Edits to a nanobody designed against a Bacillota YlxR family protein

The target is a YlxR family protein from Bacillota, or possibly one domain of it: MKKPVVRTCIACRQEKEKKQMLRIVRDKDGNIKLDFTGKASGRGAYICDDPACIEKCVRHKLIGRALNAPVSDEVYEYIAKEYAKSKN

The starting nanobody, numbered sequentially along its chain, is: DVQLVESGGGLVQAGGSLGLSCAASGTISSTDDMGWYRQAPGKQREMVATSINEDRTDYADSAKGRFTISRDNAKNTVYLQMNSLKPEDTAVYYCNYEKYGGLFRRRNYWGQGTQVTVSS

Structure prediction before any mutation:
């Protein structure tokens, strides 16, 4: 019996299957980006593929808390815009 | 779309305790934020405590160690337990509901406020 791989969303804190989630990764140069492949190198956190979770993440600066690293407001704006572009 | 019913305010002596509650109804979700803000006369409304999830909270520095926010998602109700109250805690306390409807669609809903007065 196969068990689904689950992750906890940094915004809503619900567990969901990893395939239903987006990965936020901090690469070796310290850049924060959405990892649509799931294969990018670096420390990662997971968030629901849900615009409400993305907005909550920006509102409370949840990436910095999840990765234990400072993350500027410009990065949060970038992440939100990248998400919006990925849905067009 | 969100209605808030607050209760629990009143007059209390310095050093005393007071509990506030606020029930939300309407178009609500357990993933939305609930919290407490306050506004003293002539000052801007300021955050006191926010329940981001069942397991994550933020407190204003002035509230840390004295105030405790808790949330009952089954009743869609948020509570603020205020201990060791000081005269400077005197304010109208507002329940806040912050709804996440999508990117750039965050909406704030406010209760009518409940007066807390701390006498010396």
């Amino acid at each position: 019996m196969k068990k689904p791989v689950v992750r906890t969303c940094i915004a809503c804190r619900q567990e969901k299957e990893k395939k239903q989630m987006l990965r936020i990764v901090r690469d070796k140069d310290g850049n924060i980006k959405l990892d649509f492949t799931g294969k990018a190198s670096g420390r990662g956190a997971y968030i629901c593929d849900d615009p409400a979770c993305i907005e909550k993440c920006v509102r409370h600066k949840l990436i910095g808390r999840a990765l234990n690293a400072p993350v500027s407001d410009e990065v949060y704006e970038y992440i939100a815009k990248e998400y919006a572009k990925s849905k067009n | 779309d969100v209605q808030l019913v607050e209760s629990g305010g009143g007059l209390v002596q310095a050093g005393g305790s007071l509990g506030l509650s606020c029930a939300a109804s309407g178009t609500i979700s357990s993933t939305d934020d609930m919290g407490w803000y306050r506004q003293a006369p002539g000052k801007q409304r300021e955050m006191v405590a926010t329940s981001i999830n069942e397991d994550r909270t933020d407190y204003a520095d002035s509230a840390k160690g004295r105030f405790t926010i808790s949330r009952d998602n089954a009743k869609n109700t948020v509570y603020l337990q205020m201990n060791s109250l000081k005269p400077e805690d005197t304010a109208v306390y507002y329940c806040n509901y912050e709804k996440y409807g999508g990117l750039f669609r965050r909406r704030n809903y406010w209760g009518q406020g409940t007066q807390v007065t701390v006498s010396s």

All structures and changes in binding are computational predictions, and none has been confirmed by measurement.

The first step changes the nanobody's threonine 31 to valine in CDR1 and tyrosine 100 to glutamate in CDR3. The variant ranks far worse than the starting design, which remains the reference, the best design so far. Originally, the Thr31 backbone hydrogen-bonds to target Lys56, while Tyr100 lies against target Ala52, Glu55, Lys56 and Arg59 and hydrogen-bonds to His60. The variant cannot be placed reliably on the target. Glutamate may be a poor substitute because it removes the ring and brings negative charge near target Glu55.

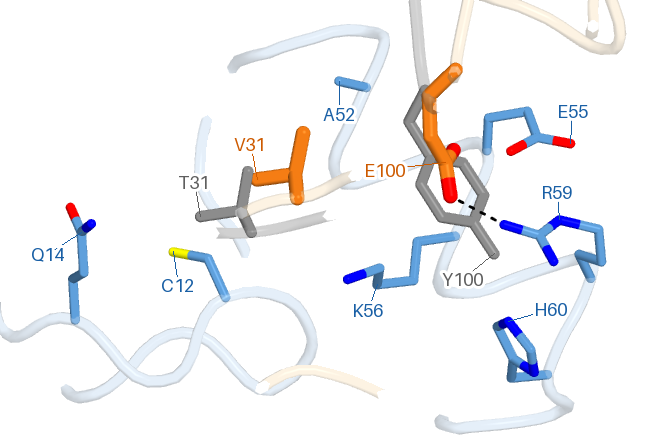
Tyrosine 100 to glutamate and threonine 31 to valine near target Glu55, Lys56, Arg59 and His60, with old side chains gray, new ones orange and target residues blue. Throughout, dashed lines are the polar contacts of just the one model drawn; only those that persist from model to model count as bonds in the text.

The next step changes glutamate 98 to glycine and tyrosine 100 to leucine, both in CDR3. This pair is predicted to be strongly deleterious. No dependable binding position emerges. Glycine cannot keep the salt bridge from Glu98 to target Arg59, and leucine lacks the hydroxyl with which tyrosine can reach target His60, so either loss could contribute.

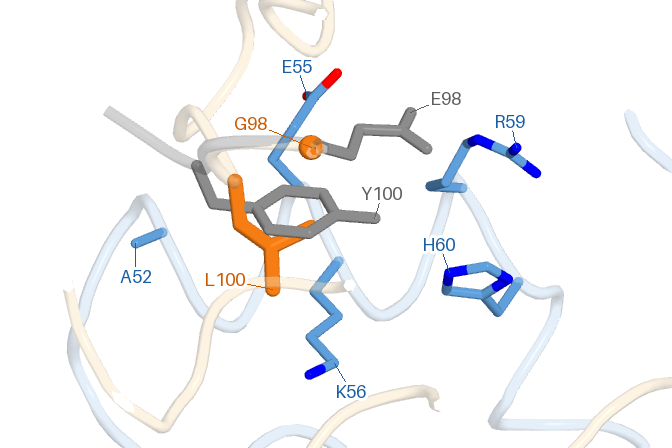
Tyrosine 100 to leucine and glutamate 98 to glycine, overlaid on the earlier pose beside target Lys56, Arg59 and His60.

Threonine 31 to phenylalanine is then combined with glutamate 98 to isoleucine. The result ranks better and becomes the reference. Phe31 keeps the backbone bond to target Lys56 and adds side-chain contact with Cys12, Ala52, Cys53 and Lys56. Ile98 gives up the salt bridge and only grazes target Arg59. The ring plausibly covers a largely nonpolar patch that threonine leaves open, although this step alone cannot separate the edits.

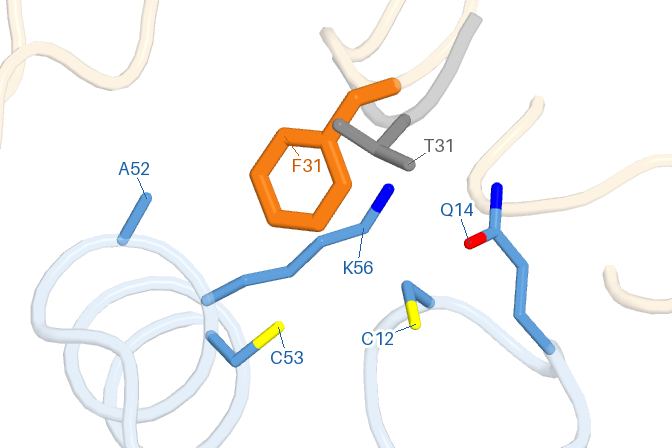
Threonine 31 to phenylalanine beside target Cys12, Ala52, Cys53 and Lys56.

Tyrosine 100 to threonine, with phenylalanine 104 to methionine in CDR3, ranks far below the new reference. In that reference, Phe104 rests against target Ala80 and hydrogen-bonds through its backbone to target Glu55. The variant's placement is uncertain. Both edits remove rings from CDR3, which may cost the loop much of its contact surface.

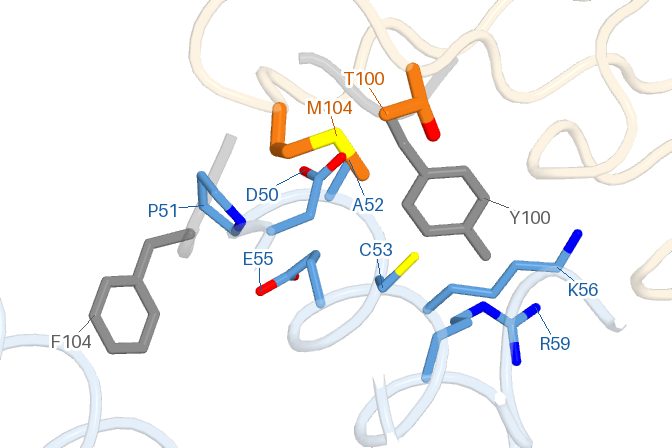
Tyrosine 100 to threonine and phenylalanine 104 to methionine, overlaid on the earlier pose near target Ala52, Glu55, Lys56 and Arg59.

The following step changes aspartate 58 to arginine in CDR2 and arginine 106 to methionine in CDR3. A strongly deleterious effect is predicted. Asp58 forms a salt bridge with target Arg65, and Arg106 forms one with target Glu55, despite lying close to the like charge of target Arg59. The edits reverse one charge and remove the other, which may be why no convincing complex is modelled.

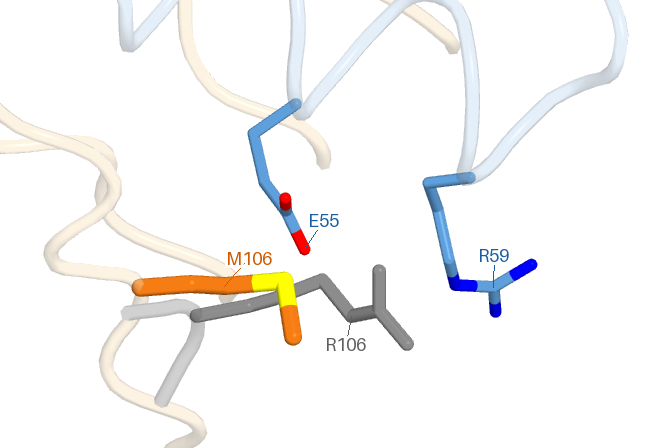
Arginine 106 to methionine, overlaid on the earlier pose beside target Glu55 and Arg59.

Isoleucine 52 to tryptophan in CDR2, together with tyrosine 100 to threonine, ranks much worse. Ile52 touches target His60 and makes a backbone hydrogen bond to Lys56. Trp52 spreads across target Lys56, His60 and Leu62 but loses that bond. Thr100 hydrogen-bonds to target Arg59 in place of His60, and the nanobody's Phe31 loses contact with target Ala52 and Cys53. The new contacts apparently do not make up for those displaced.

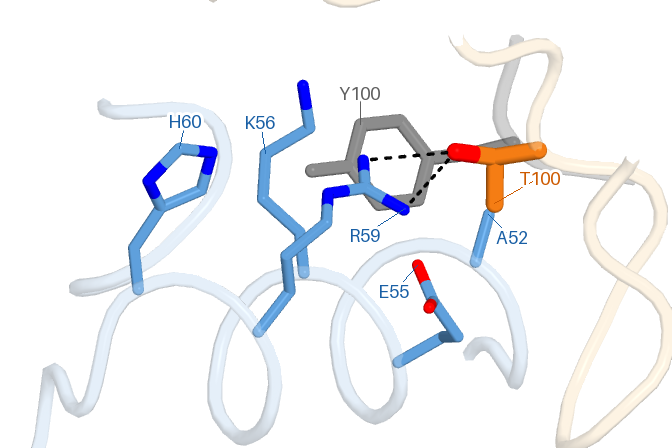
Tyrosine 100 to threonine near target Glu55, Lys56, Arg59 and His60.

A single edit follows, phenylalanine 31 to serine. It is predicted to be strongly deleterious. Ser31 retains the backbone bond to target Lys56 but none of the ring's packing with Cys12, Ala52, Cys53 and Lys56. With no other edit present, the loss traces to this side chain, and the backbone bond alone appears insufficient.

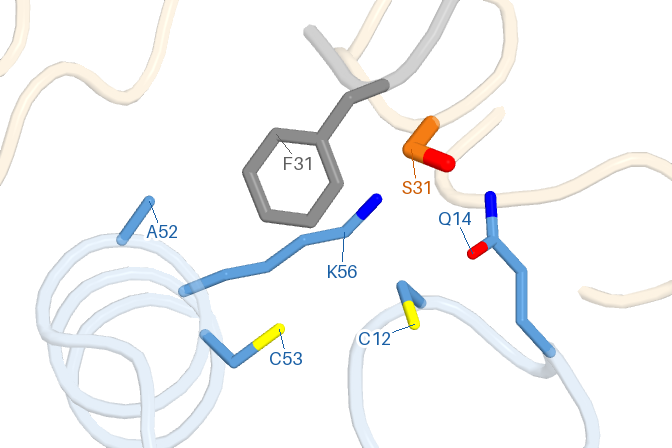
Phenylalanine 31 to serine beside target Cys12, Ala52, Cys53 and Lys56.

Phenylalanine 31 to leucine is next paired with tyrosine 100 to phenylalanine. The variant ranks worse. Leu31 still meets target Cys12, Ala52 and Lys56 but no longer reaches Cys53. Phe100 stays against target Glu55, Lys56 and Arg59 and adds Ala52, but lacks the hydrogen bond to His60. Both edits preserve much of the packing, which may explain why the decline is milder than with serine at 31.

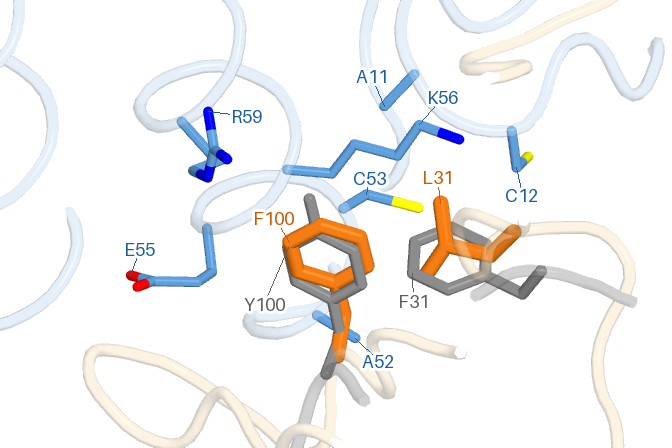
Phenylalanine 31 to leucine and tyrosine 100 to phenylalanine near target Cys12, Cys53, Lys56 and Arg59.

The next step changes only isoleucine 98 to glutamate. The edit is predicted to be beneficial and is carried forward. Where isoleucine hardly reaches target Arg59, Glu98 lies against it and restores the salt bridge, so complementary charge is the likely advantage. The new reference differs from the start only by Phe31, which assigns the earlier gain to that residue.

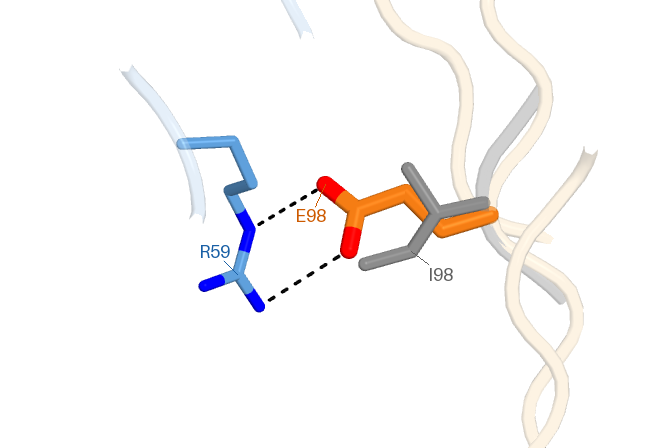
Isoleucine 98 to glutamate beside target Arg59.

Isoleucine 52 to valine, with leucine 103 to valine in CDR3, ranks far worse than this reference. Val52 keeps the same target contacts as isoleucine. Leu103 touches target Ile54 and Ala84, whereas the shorter Val103 trades Ala84 for Pro51. In CDR2, Asn53 and Arg56 lose their hydrogen bonds to the target backbone at Ala11 and Ile10, respectively, although new bonds form elsewhere. These exchanges do not clearly explain so large a decline.

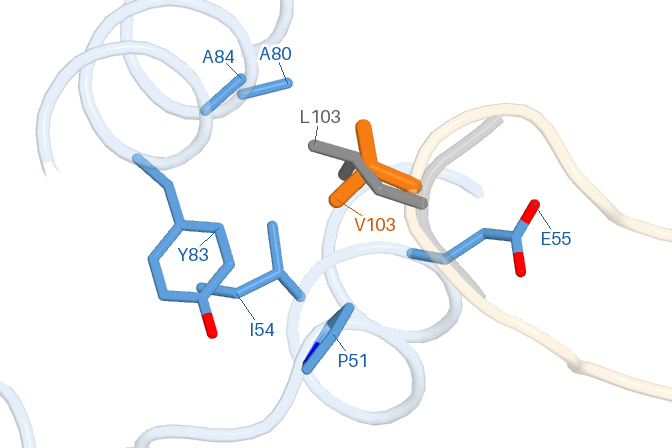
Leucine 103 to valine near target Pro51, Ile54 and Ala84.

Phenylalanine 31 to leucine is then tested with tyrosine 100 to histidine. The combination is predicted to be deleterious. Leu31 again misses target Cys53, though it now touches Ala11. His100 stays against target Lys56 and Arg59 but hydrogen-bonds to Glu55 instead of His60. The smaller side chains may fit their sites less completely, and a shift in the CDR2 contacts further complicates the attribution.

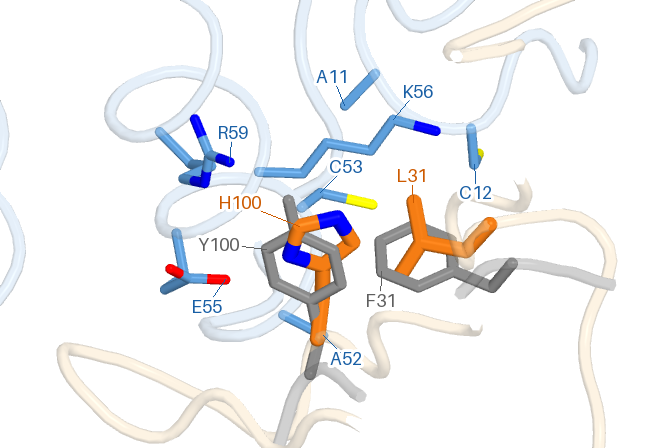
Phenylalanine 31 to leucine and tyrosine 100 to histidine near target Ala11, Cys53, Glu55 and Lys56.

The following step changes phenylalanine 31 to asparagine and glutamate 98 to isoleucine. It ranks far lower. Asn31 keeps the backbone bond to target Lys56, but its side chain meets only Cys12, and Ile98 again forfeits the salt bridge to target Arg59. The nanobody's Leu103 also loses target Ile54 and Ala84. The result is consistent with a preference for a large nonpolar residue at 31 and an acid at 98.

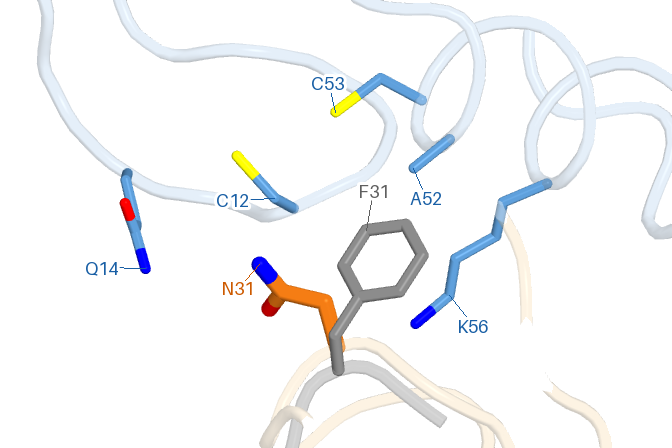
Phenylalanine 31 to asparagine beside target Cys12, Ala52, Cys53 and Lys56.

For isoleucine 52 to phenylalanine with leucine 103 to tyrosine, the prediction is deleterious. Phe52 preserves the backbone bond and the contact with target His60, and extends its packing to Lys56 and Arg65. Tyr103 gains a backbone bond to target Glu55 but leaves Ile54 and Ala84. That nonpolar surface may suit leucine better, although the edit at 52 could also be responsible.

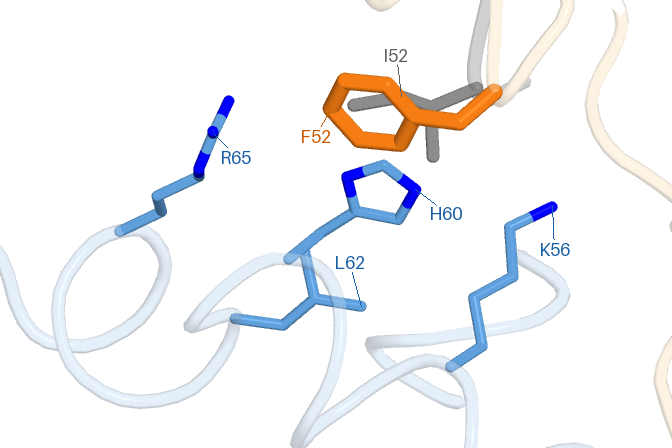
Isoleucine 52 to phenylalanine near target Lys56, His60, Leu62 and Arg65.

Tyrosine 100 to glutamate is next combined with arginine 105 to lysine in CDR3. The variant ranks far worse. Its position on the target is unresolved. Arg105 only brushes target Glu55 and lysine preserves its charge, so losing the ring and hydrogen bond of Tyr100 is the more likely cause.

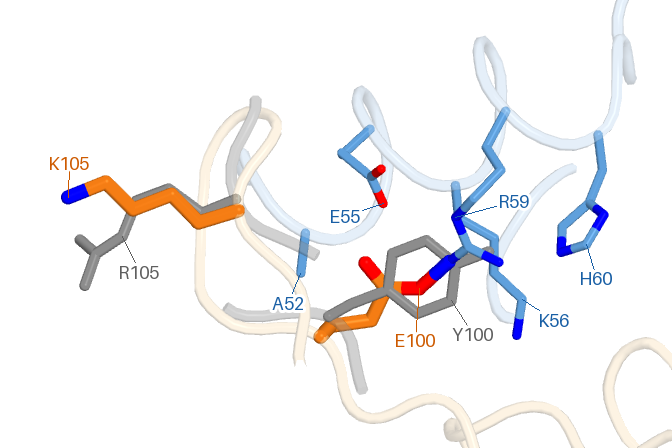
Tyrosine 100 to glutamate and arginine 105 to lysine near target Glu55, Lys56, Arg59 and His60.

Aspartate 33 to valine in CDR1 is paired with arginine 56 to proline in CDR2. Together they are predicted to be strongly deleterious. Asp33 forms a salt bridge with target Lys56 and a hydrogen bond with His60, while the nanobody's Arg56 touches target Leu62 and bonds to the Ile10 backbone. The variant has no reliably modelled binding mode. Valine cannot make the polar contacts of aspartate, and proline may also distort CDR2.

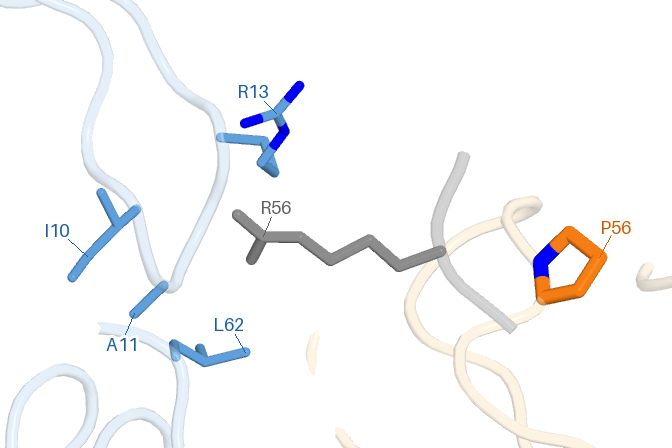
Arginine 56 to proline, overlaid on the earlier pose near target Ile10, Arg13 and Leu62.

The next step changes glycine 101 to leucine and phenylalanine 104 to tyrosine, both in CDR3. This variant ranks better, and both edits enter the reference. Neither glycine nor leucine at 101 contacts the target consistently, and Tyr104 keeps the backbone bond to target Glu55 and the contact with Ala80. The only addition is packing between the nanobody's Arg56 and target Arg65. Leucine might restrict the loop's flexibility, but the contacts do not explain the gain or show which edit produces it.

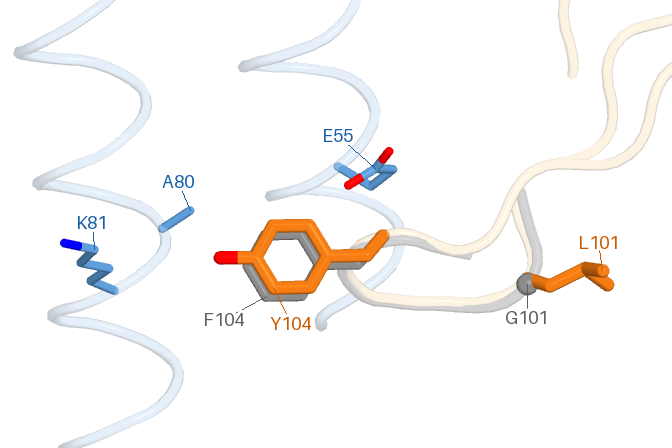
Phenylalanine 104 to tyrosine and glycine 101 to leucine near target Glu55, Ala80 and Lys81.

Glycine 102 to histidine, with tyrosine 104 to leucine, ranks far below the updated reference. Gly102, in CDR3, skims target Pro51, Ala52 and Glu55, whereas His102 has no persistent contact. Leu104 keeps the backbone bond to target Glu55 but loses Ala80. A ring may be needed to reach that alanine, and the loop may also depend on glycine's flexibility at 102.

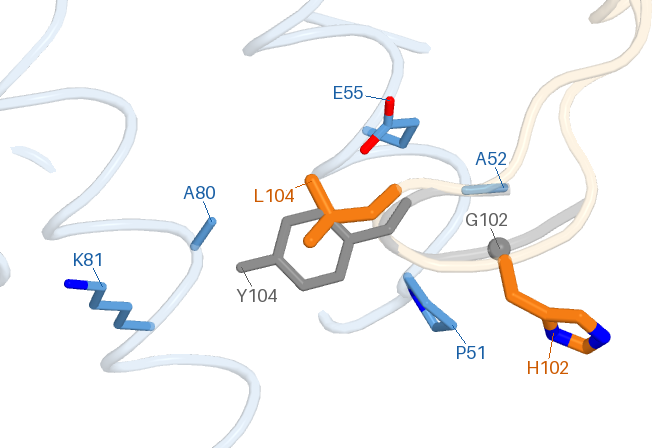
Tyrosine 104 to leucine and glycine 102 to histidine near target Pro51, Glu55 and Ala80.

Phenylalanine 31 to tryptophan is then combined with arginine 106 to leucine. The predicted effect is strongly deleterious. Trp31 keeps all of phenylalanine's contacts and adds target Ala11, but Leu106 loses the salt bridge to target Glu55 and scarcely meets Glu55 or Arg59. The nanobody's Ile52 also loses its backbone bond to target Lys56. The missing salt bridge is a plausible cause, though crowding by tryptophan is not excluded.

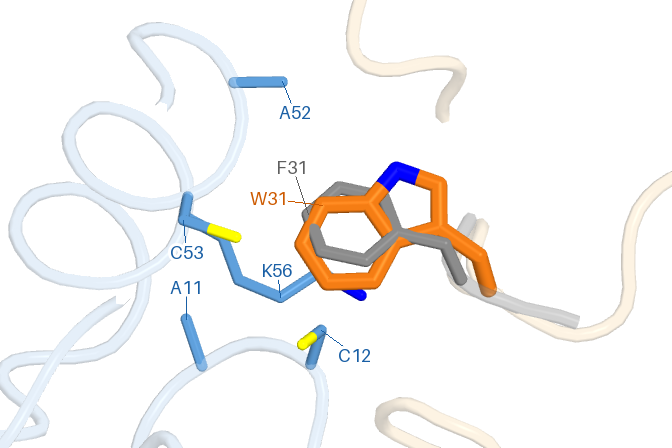
Phenylalanine 31 to tryptophan beside target Ala11, Cys12, Cys53 and Lys56.

Glutamate 98 to isoleucine, together with tyrosine 104 to phenylalanine, ranks worse. Ile98 loses the salt bridge to target Arg59, while Phe104 keeps tyrosine's contacts with target Glu55 and Ala80. The nanobody's Arg56 no longer meets target Arg65. Since isoleucine at 98 already ranks below glutamate in isolation, the decline does not establish a role for the tyrosine hydroxyl.

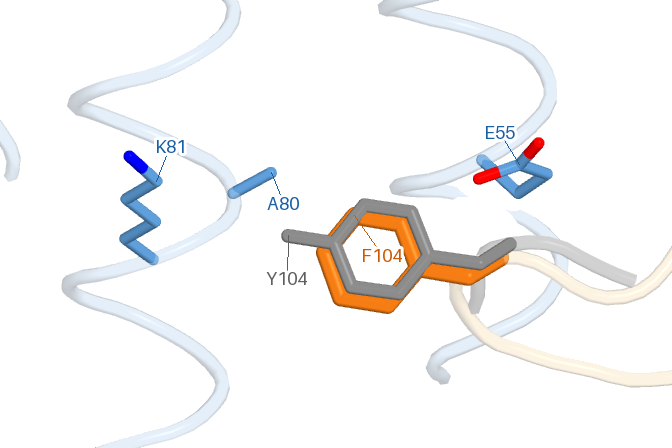
Tyrosine 104 to phenylalanine near target Glu55, Ala80 and Lys81.

The best design overall carries threonine 31 to phenylalanine, glycine 101 to leucine and phenylalanine 104 to tyrosine. It ranks far better than the start, and its interface is predicted with confidence. Its sequence is: DVQLVESGGGLVQAGGSLGLSCAASGTISSFDDMGWYRQAPGKQREMVATSINEDRTDYADSAKGRFTISRDNAKNTVYLQMNSLKPEDTAVYYCNYEKYLGLYRRRNYWGQGTQVTVSS

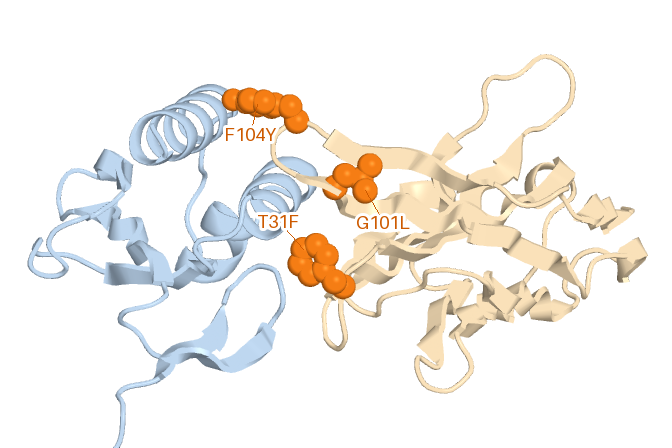
The final complex, with the target pale blue, the nanobody pale orange and the side chains that differ from the start as orange spheres.

The predictions favor a nanobody that combines nonpolar packing with matched charges along the target helix bearing Glu55, Lys56, Arg59 and His60. Single edits give the clearest support to phenylalanine at 31, over target Cys12, Ala52 and Cys53, and to glutamate at 98, opposite target Arg59. Tyrosine is favored at 100, where it offers both a ring and a hydrogen bond to target His60. Every variant that replaces it ranks worse, although each carries a second edit.

Paired edits also support keeping the nanobody's Asp33, Asp58 and Arg106 opposite target Lys56, Arg65 and Glu55, respectively. They likewise favor Ile52 against target His60, Leu103 against target Ile54 and Ala84, and an aromatic residue at 104 against target Ala80, with Leu101 and Tyr104 beneficial as a pair. The changes to avoid, on these predictions, are small polar residues at 31, loss of the tyrosine at 100, and removal or reversal of the paired charges.